The target is a bacterial DUF3969 family protein.

Target sequence: MLQPASLAILQLLDSKTVPDKEVRYLIGWQALVLVELLQRRLVTVRYAEQMLFNLDVVQRLDRRRLRDCVEVVDWGMQLEDWEAHTPEHLTEALSRIGGLAQRLLAPRNRAQAKRKNKKQIRIRPRSAGRQADANR

Starting nanobody, numbered sequentially along the chain: EVQLVESGGGLVQAGGSLRLSCVASGIILSGRSMAWYRQPPGNERDWVATIASDKTFYADSVKGRFTVSRDNAKNTLYLQMNSLEPEDTATYYCWDFRNRIWGQGTLVTVSS

Modelled complex:
């Protein structure tokens, strides 16, 4: 069954022309707005799930490899269970979502990556990734 | 396909301990929010514990006695249950919030 608001965000996430930075802004602001509305009891958890915190959204974010965005939506998908079982955990979950969403909006990493390109004489012999053969 | 298989249940005396396991296939548990629920005989499923990112949460009835954890290398979720009481008798299920699936359950019976 089509849900109009969910369809709109899915179309944006499926777009080949929307860059990952803009996706982070989209997810970050929508999550913050939903958290505020939920805290003010102006919308229901079910509404927030229909708008953002659902499997269709998280699958698309996962295909883009946007793990920070995936974490926001993953926390949001737990809200129904928190509401049903412990209201104090709902408050903590909403605060956590808000904090994660704020990190999506922080403008911090691009200029740093370019500046780190300054002739790194730091030779690193062969320890490139030695996470004890854990995973990749 | 995605499967969750619980194990480790059994009969235990009150005051005893058990560790339940939930082995996942078709998904990777690292970083994923997962939960344990239980269904006492004749009752609805009740939430027990959740592991989400770097945090864990517990129902008041089990706090201090149960511990949820995971082993990412084995793709396995655990529930360590200590100081078991007869009221803990239930079928225990693991739950994947993202795919909204349950395992088959593992029965825990705590006798006086």
């Amino acid at each position: 069954m089509l849900q109009p608001a969910s369809l709109a965000i899915l179309q944006l996430l499926d777009s080949k022309t929307v860059p990952d930075k803009e996706v982070r802004y989209l997810i970050g602001w929508q999550a913050l707005v939903l958290v505020e509305l939920l805290q003010r009891r102006l919308v229901t958890v079910r509404y927030a799930e229909q708008m953002l915190f659902n499997l269709d959204v998280v699958q698309r974010l996962d295909r883009r490899r946007l793990r920070d965005c995936v974490e926001v939506v993953d926390w949001g998908m737990q809200l129904e269970d928190w509401e049903a079982h412990t209201p104090e955990h709902l408050t903590e979950a909403l605060s956590r979502i808000g904090g994660l969403a704020q990190r999506l909006l922080a403008p911090r990493n691009r200029a740093q990556a370019k500046r780190k390109n300054k002739k790194q004489i730091r030779i690193r012999p062969r320890s490139a990734g030695r996470q004890a053969d854990a995973n990749r | 396909e995605v499967q969750l298989v619980e194990s480790g249940g059994g009969l235990v005396q009150a005051g005893g301990s058990l560790r339940l396991s939930c082995v996942a296939s078709g998904i990777i548990l690292s970083g994923r929010s997962m939960a344990w629920y239980r269904q006492p005989p004749g009752n609805e499923r009740d939430w027990v514990a959740t592991i989400a990112s770097d945090k864990t949460f517990y129902a008041d009835s089990v706090k201090g006695r149960f511990t949820v954890s995971r082993d990412n290398a084995k793709n396995t979720l655990y529930l360590q249950m200590n100081s078991l009481e007869p009221e803990d008798t239930a079928t225990y299920y693991c739950w994947d919030f993202r795919n909204r699936i349950w395992g088959q359950g593992t029965l825990v019976t705590v006798s006086s």

All structures and binding effects described here are computed rather than measured.

## Methionine at 33

The binder's Ser33, in CDR1, hydrogen-bonds to the target's Asp74 and Gln78. Can we order Ser33Met without worrying about losing binding?

No, predicted binding drops, and the variant has no reliable pose. Methionine lacks serine's hydroxyl and probably needs more room than this polar spot offers.

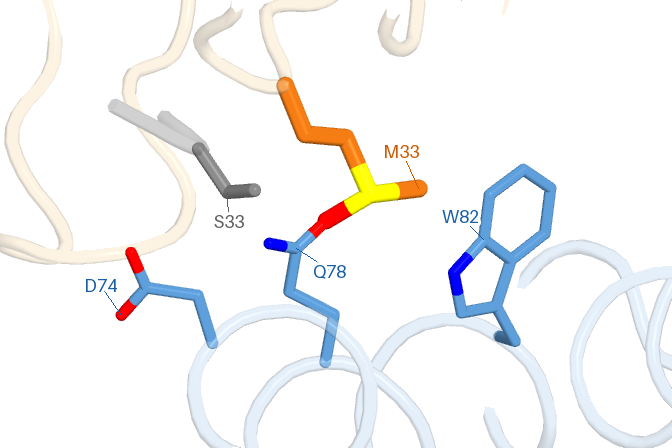
Ser33Met beside target Asp74, Gln78 and Trp82, with the old side chain gray, the new one orange and target residues blue. Throughout, dashed lines are the polar contacts of just the one model drawn; the text goes by what most predictions agree on, which may be fewer bonds.

## Lysine at 98

In CDR3, Arg98 rests against the target's Leu55 and Val58 and forms a salt bridge with Asp74. Does Arg98Lys make a worse binder than the incumbent, our best design so far?

Yes, it is predicted to bind far worse. No convincing pose emerges. Lysine keeps the charge, so arginine's reach and broad, flat tip may be what matter.

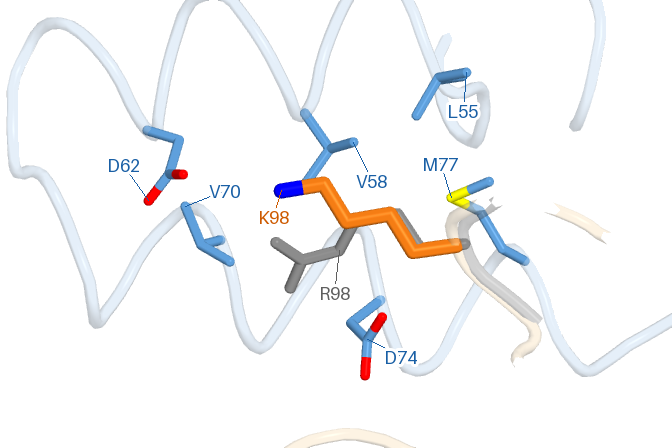
Arg98Lys laid onto the earlier pose, with target Leu55, Val58, Asp62, Val70, Asp74 and Met77.

## Leucine at 57

Phe57, in CDR2, lies against the target's Trp75, Trp82 and Glu92. Would Phe57Leu make binding worse or better?

Much worse, by prediction, and the binder's placement becomes uncertain. Leucine is hydrophobic too, but it probably cannot replace a flat ring against two tryptophans.

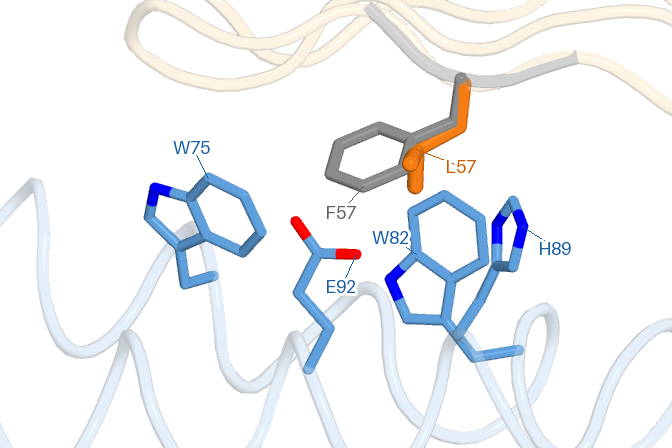
Phe57Leu laid onto the earlier pose, with target Trp75, Trp82, His89 and Glu92.

## Valine at 55

Lys55, also in CDR2, sits near the target's Arg96, another positive charge. Would Lys55Val help or hurt the interaction?

It is predicted to help, and this variant becomes the incumbent. Valine touches the target's Trp75 and Arg96, likely replacing repulsion with nonpolar contact. The gain comes even though binder Ser33 loses its hydrogen bonding to Asp74.

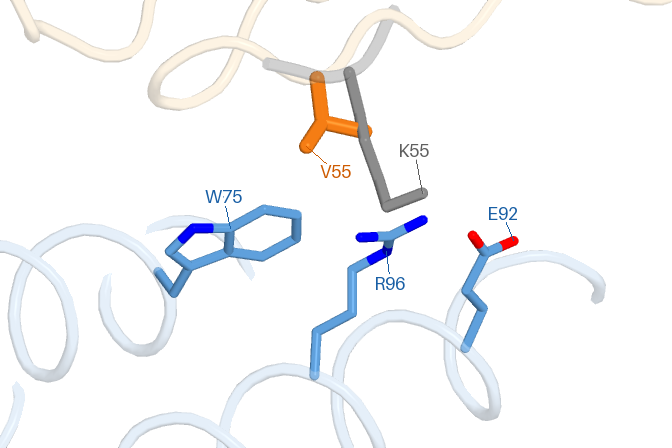
Lys55Val with target Trp75, Glu92 and Arg96.

## Glutamine at 33

In the new incumbent, Ser33 still touches and hydrogen-bonds to the target's Gln78. Does Ser33Gln damage the interface?

Yes, predicted binding suffers badly, with no dependable pose. Glutamine can form hydrogen bonds, so its length is the likelier problem.

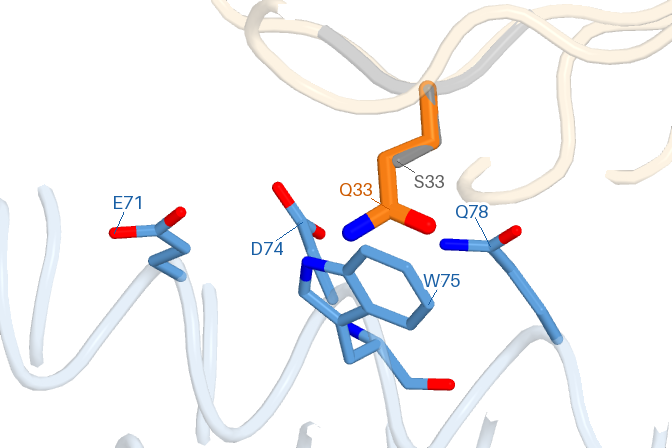
Ser33Gln laid onto the earlier pose, with target Glu71, Asp74, Trp75 and Gln78.

## Tyrosine at 33

Suppose that same serine against the target's Gln78 is replaced through Ser33Tyr. Is binding predicted to drop?

Yes, steeply, and again the pose is unresolved. Tyrosine keeps a hydroxyl but carries it on a bulky ring. Methionine, glutamine and tyrosine all point to a shortage of space here.

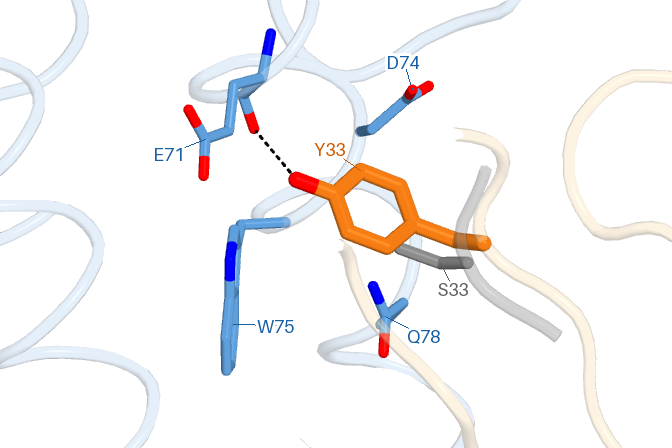
Ser33Tyr with target Glu71, Asp74, Trp75 and Gln78.

## Methionine at 50

Thr50, in CDR2, leans on the target's Trp82. Is Thr50Met safe to order?

No, binding is expected to fall. Methionine still touches Trp82, so the contacts do not explain the loss. A compact side chain may simply fit better.

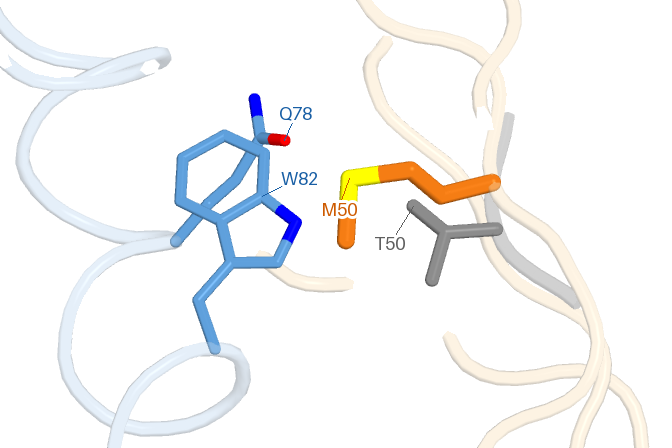
Thr50Met with target Gln78 and Trp82.

## Lysine at 53

Ser53, in CDR2, hydrogen-bonds to the target's Glu71 and Trp75. Is the binder worse than the incumbent after Ser53Lys?

Yes, far worse in the prediction, with no trustworthy pose. Lysine could in principle pair with Glu71, but it probably overshoots the close hydrogen bonds that serine makes.

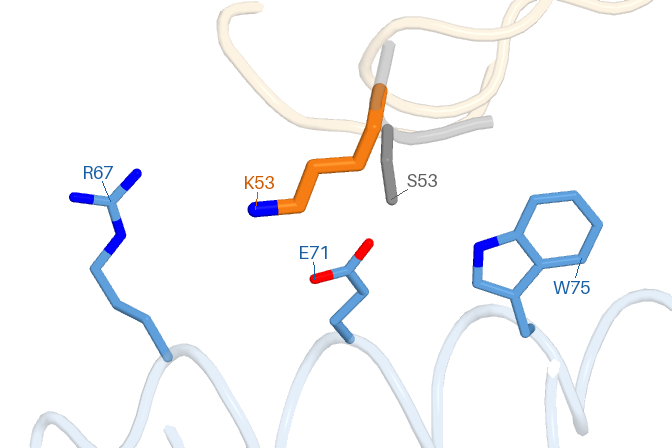
Ser53Lys with target Arg67, Glu71 and Trp75.

## Tyrosine at 99

Asn99, in CDR3, only grazes the target's Leu55. Would Asn99Tyr leave binding worse or better?

Better, as modelled, and it joins Val55 in the incumbent. Tyrosine settles against Leu55, plausibly covering hydrophobic surface that the shorter, polar asparagine hardly reaches.

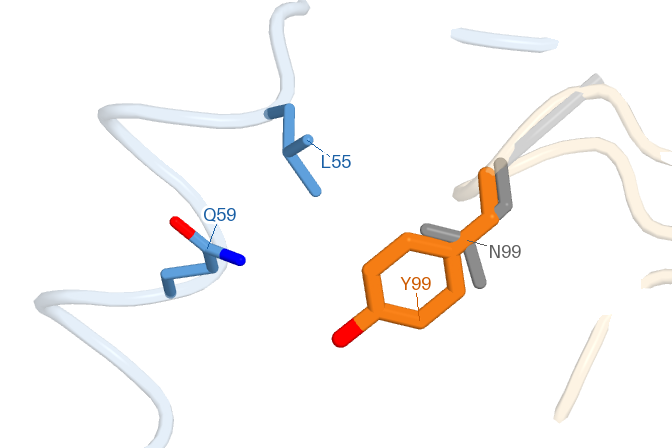
Asn99Tyr with target Leu55 and Gln59.

## Aspartate at 30

Ser30, in CDR1, has no stable contact with the target. Does Ser30Asp help or hurt?

Neither, really: predicted binding is about level, and the incumbent stays. Aspartate finds no steady partner either, so its charge probably has little to act on.

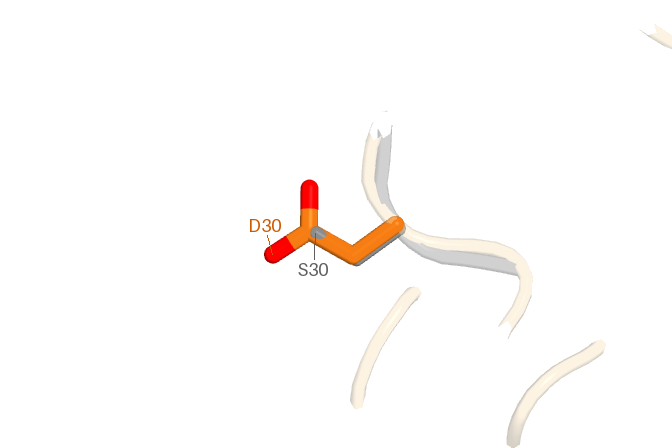
Ser30Asp with the old binder laid onto the new pose, and no target residue close enough to draw.

## Proline at 52

Ala52, in CDR2, sits against the target's Trp75. Does Ala52Pro harm the interface?

Yes, computed binding suffers. Proline keeps the Trp75 contact, but binder Ser53 loses its hydrogen bond to Glu71 and Val55 leaves Arg96. Proline's constrained backbone may shift the loop that carries both.

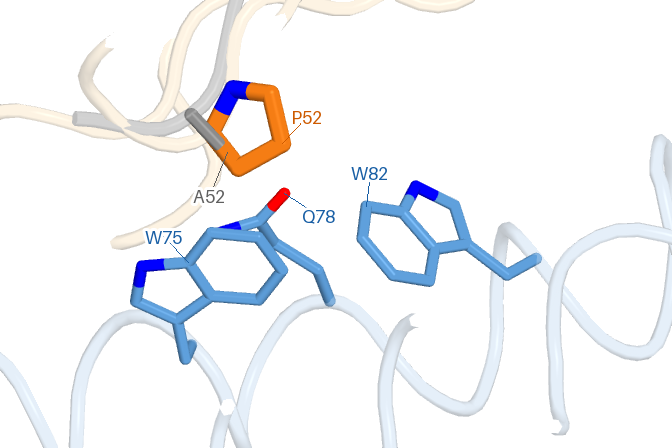
Ala52Pro with target Trp75, Gln78 and Trp82.

## Leucine at 53

Back at Ser53, with its hydrogen bonds to the target's Glu71 and Trp75, assume we introduce Ser53Leu. Does predicted binding drop?

Yes, sharply. Leucine touches both residues but hydrogen-bonds to neither. Farther off, binder Arg98 loses contact with Met77 and Arg100 loses a salt bridge to Asp81. Together with lysine, this suggests the position needs something small and polar.

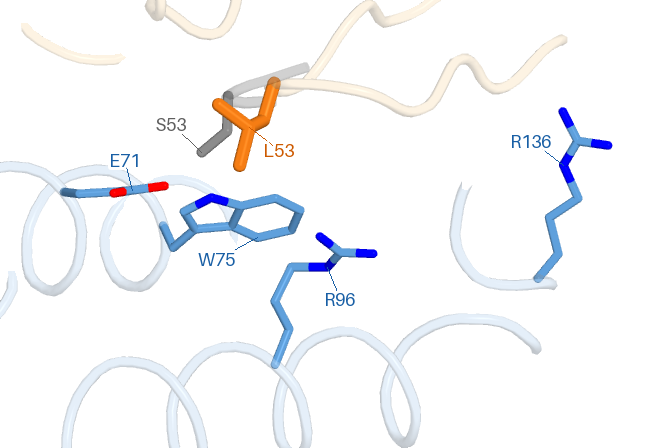
Ser53Leu with target Glu71, Trp75, Arg96 and Arg136.

## Arginine at 55

The incumbent's Val55 nestles against the target's Trp75 and Arg96. Can we order Val55Arg without fear of losing binding?

No, predicted binding declines. Arginine forms a salt bridge with the target's Glu92, and binder Asp54 gains one with Arg96, but valine's contacts vanish and Phe57 comes off Trp75. The new ion pairs apparently cannot repay the lost packing, and, like the original lysine, arginine brings positive charge toward Arg96.

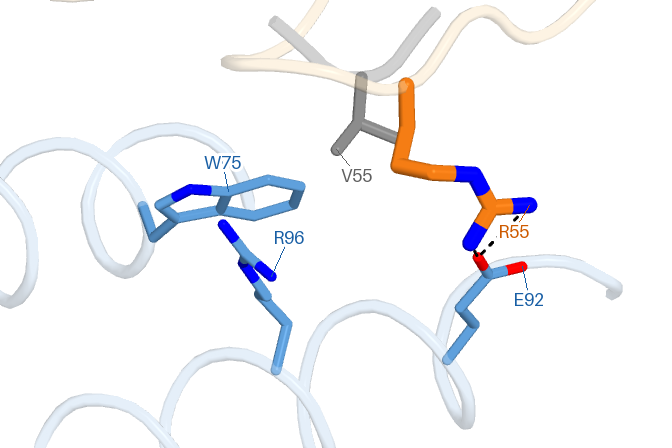
Val55Arg with target Trp75, Glu92 and Arg96.

## Tyrosine at 32

Arg32, in CDR1, makes no lasting contact with the target. Is the binder worse than the incumbent after Arg32Tyr?

No, it is predicted to bind better, and the substitution is carried forward. Tyrosine hydrogen-bonds to the target's Asp62 and rests on Val70. Binder Ser33 regains its hydrogen bonds to Asp74 and Tyr37 gains one to Asp81, while Arg98 gives up Val58 and salt bridges to Asp62 and Asp74. The benefit probably reflects this whole rearrangement as well as the ring itself.

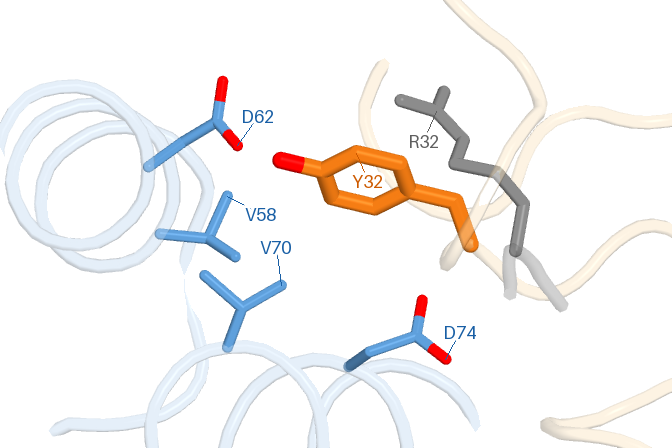
Arg32Tyr with target Val58, Asp62, Val70 and Asp74.

## Tyrosine at 57

Phe57 now contacts the target's Trp75, Trp82, His89 and Glu92. Would Phe57Tyr make binding worse or better?

Neither, according to the prediction, so phenylalanine stays. Tyrosine preserves those contacts and adds a hydrogen bond to Glu92. The ring seems to do the work, with the new bond perhaps only replacing one to water.

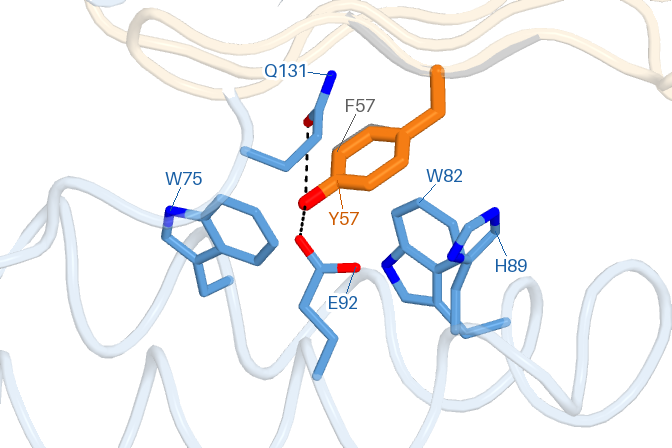
Phe57Tyr with the old binder laid onto the new pose, showing target Trp75, Trp82, His89, Glu92 and Gln131.

## Serine at 52

Ala52 still lies against the target's Trp75. Will Ala52Ser help or hurt?

Neither: modelled binding holds about steady, and alanine is kept. Serine retains Trp75 and adds a hydrogen bond to the target's Gln78, while binder Phe57 loses touch with His89. These changes may cancel out.

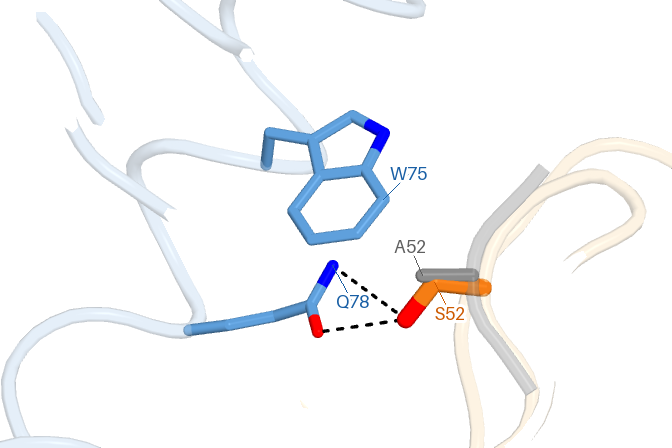
Ala52Ser with target Trp75 and Gln78.

## Tyrosine at 97

Phe97, in CDR3, presses against the target's Gln78 and Asp81. Does Phe97Tyr damage the interface?

Yes, binding is predicted to weaken. The ring keeps both contacts, but its hydroxyl gains no hydrogen bond to the target. Binder Tyr32 picks up contacts with Glu71 and Asp74 but loses its bond to Asp62, Arg98 trades Met77 for Val58, and Tyr99 loses a hydrogen bond to Gln59. Accommodating the hydroxyl may nudge these neighbors out of place.

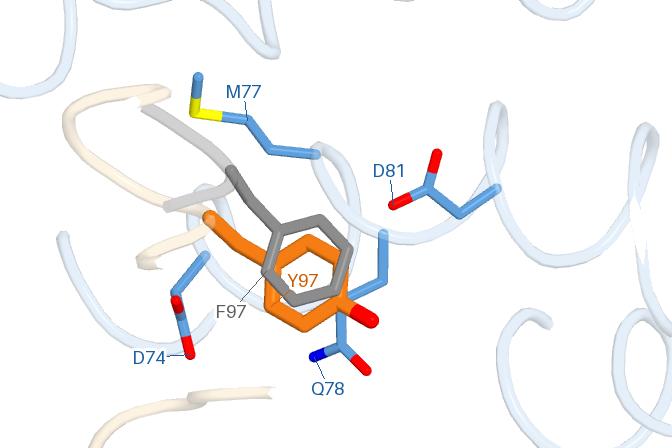
Phe97Tyr with target Asp74, Met77, Gln78 and Asp81.

## What this target wants

The best design carries Arg32Tyr + Lys55Val + Asn99Tyr. It is predicted to bind far better than the start, with a confidently modelled interface.

Final sequence: EVQLVESGGGLVQAGGSLRLSCVASGIILSGYSMAWYRQPPGNERDWVATIASDVTFYADSVKGRFTVSRDNAKNTLYLQMNSLEPEDTATYYCWDFRYRIWGQGTLVTVSS

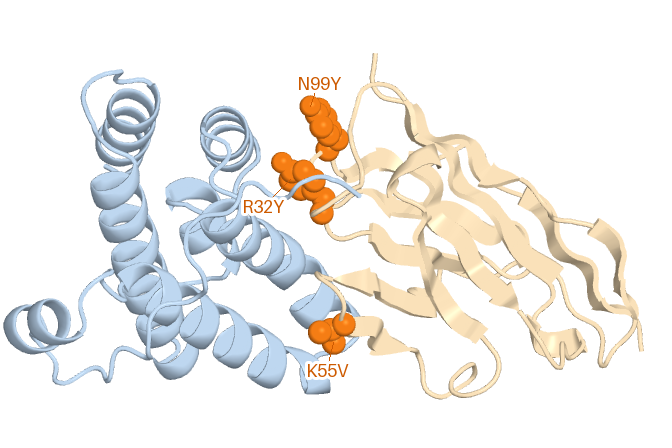
The final complex, with the target pale blue, the binder pale orange and the substituted side chains as orange spheres.

Against this mostly helical surface, the predictions favor small polar residues at binder positions 33 and 53. Ser33 bonds to the target's Asp74 and Gln78, and Ser53 to Glu71 and Trp75. Around the target's Trp75 and Trp82, they favor an aromatic ring at 57, alanine or serine at 52, threonine at 50 and uncharged valine at 55, beside Arg96.

In CDR3, they favor phenylalanine at 97 and arginine at 98, although the latter is tested only in the starting design and ends up touching just the target's Met77. Binder Arg100 pairs with Glu80 and Asp81, while Tyr37, Trp47 and Trp95 add contacts along the target's Asp81 to Thr86 stretch. None of those four is varied.

The predicted gains come from positions that start with a poor contact or hardly any. Besides Val55, tyrosines at 32 and 99 each supply packing and a hydrogen bond, reaching the target's Val70 and Asp62, and Leu55 and Gln59, respectively. The predictions argue against bulk at 33, 50 and 53, proline at 52, positive charge at 55, losing the ring at 57 and adding a hydroxyl at 97.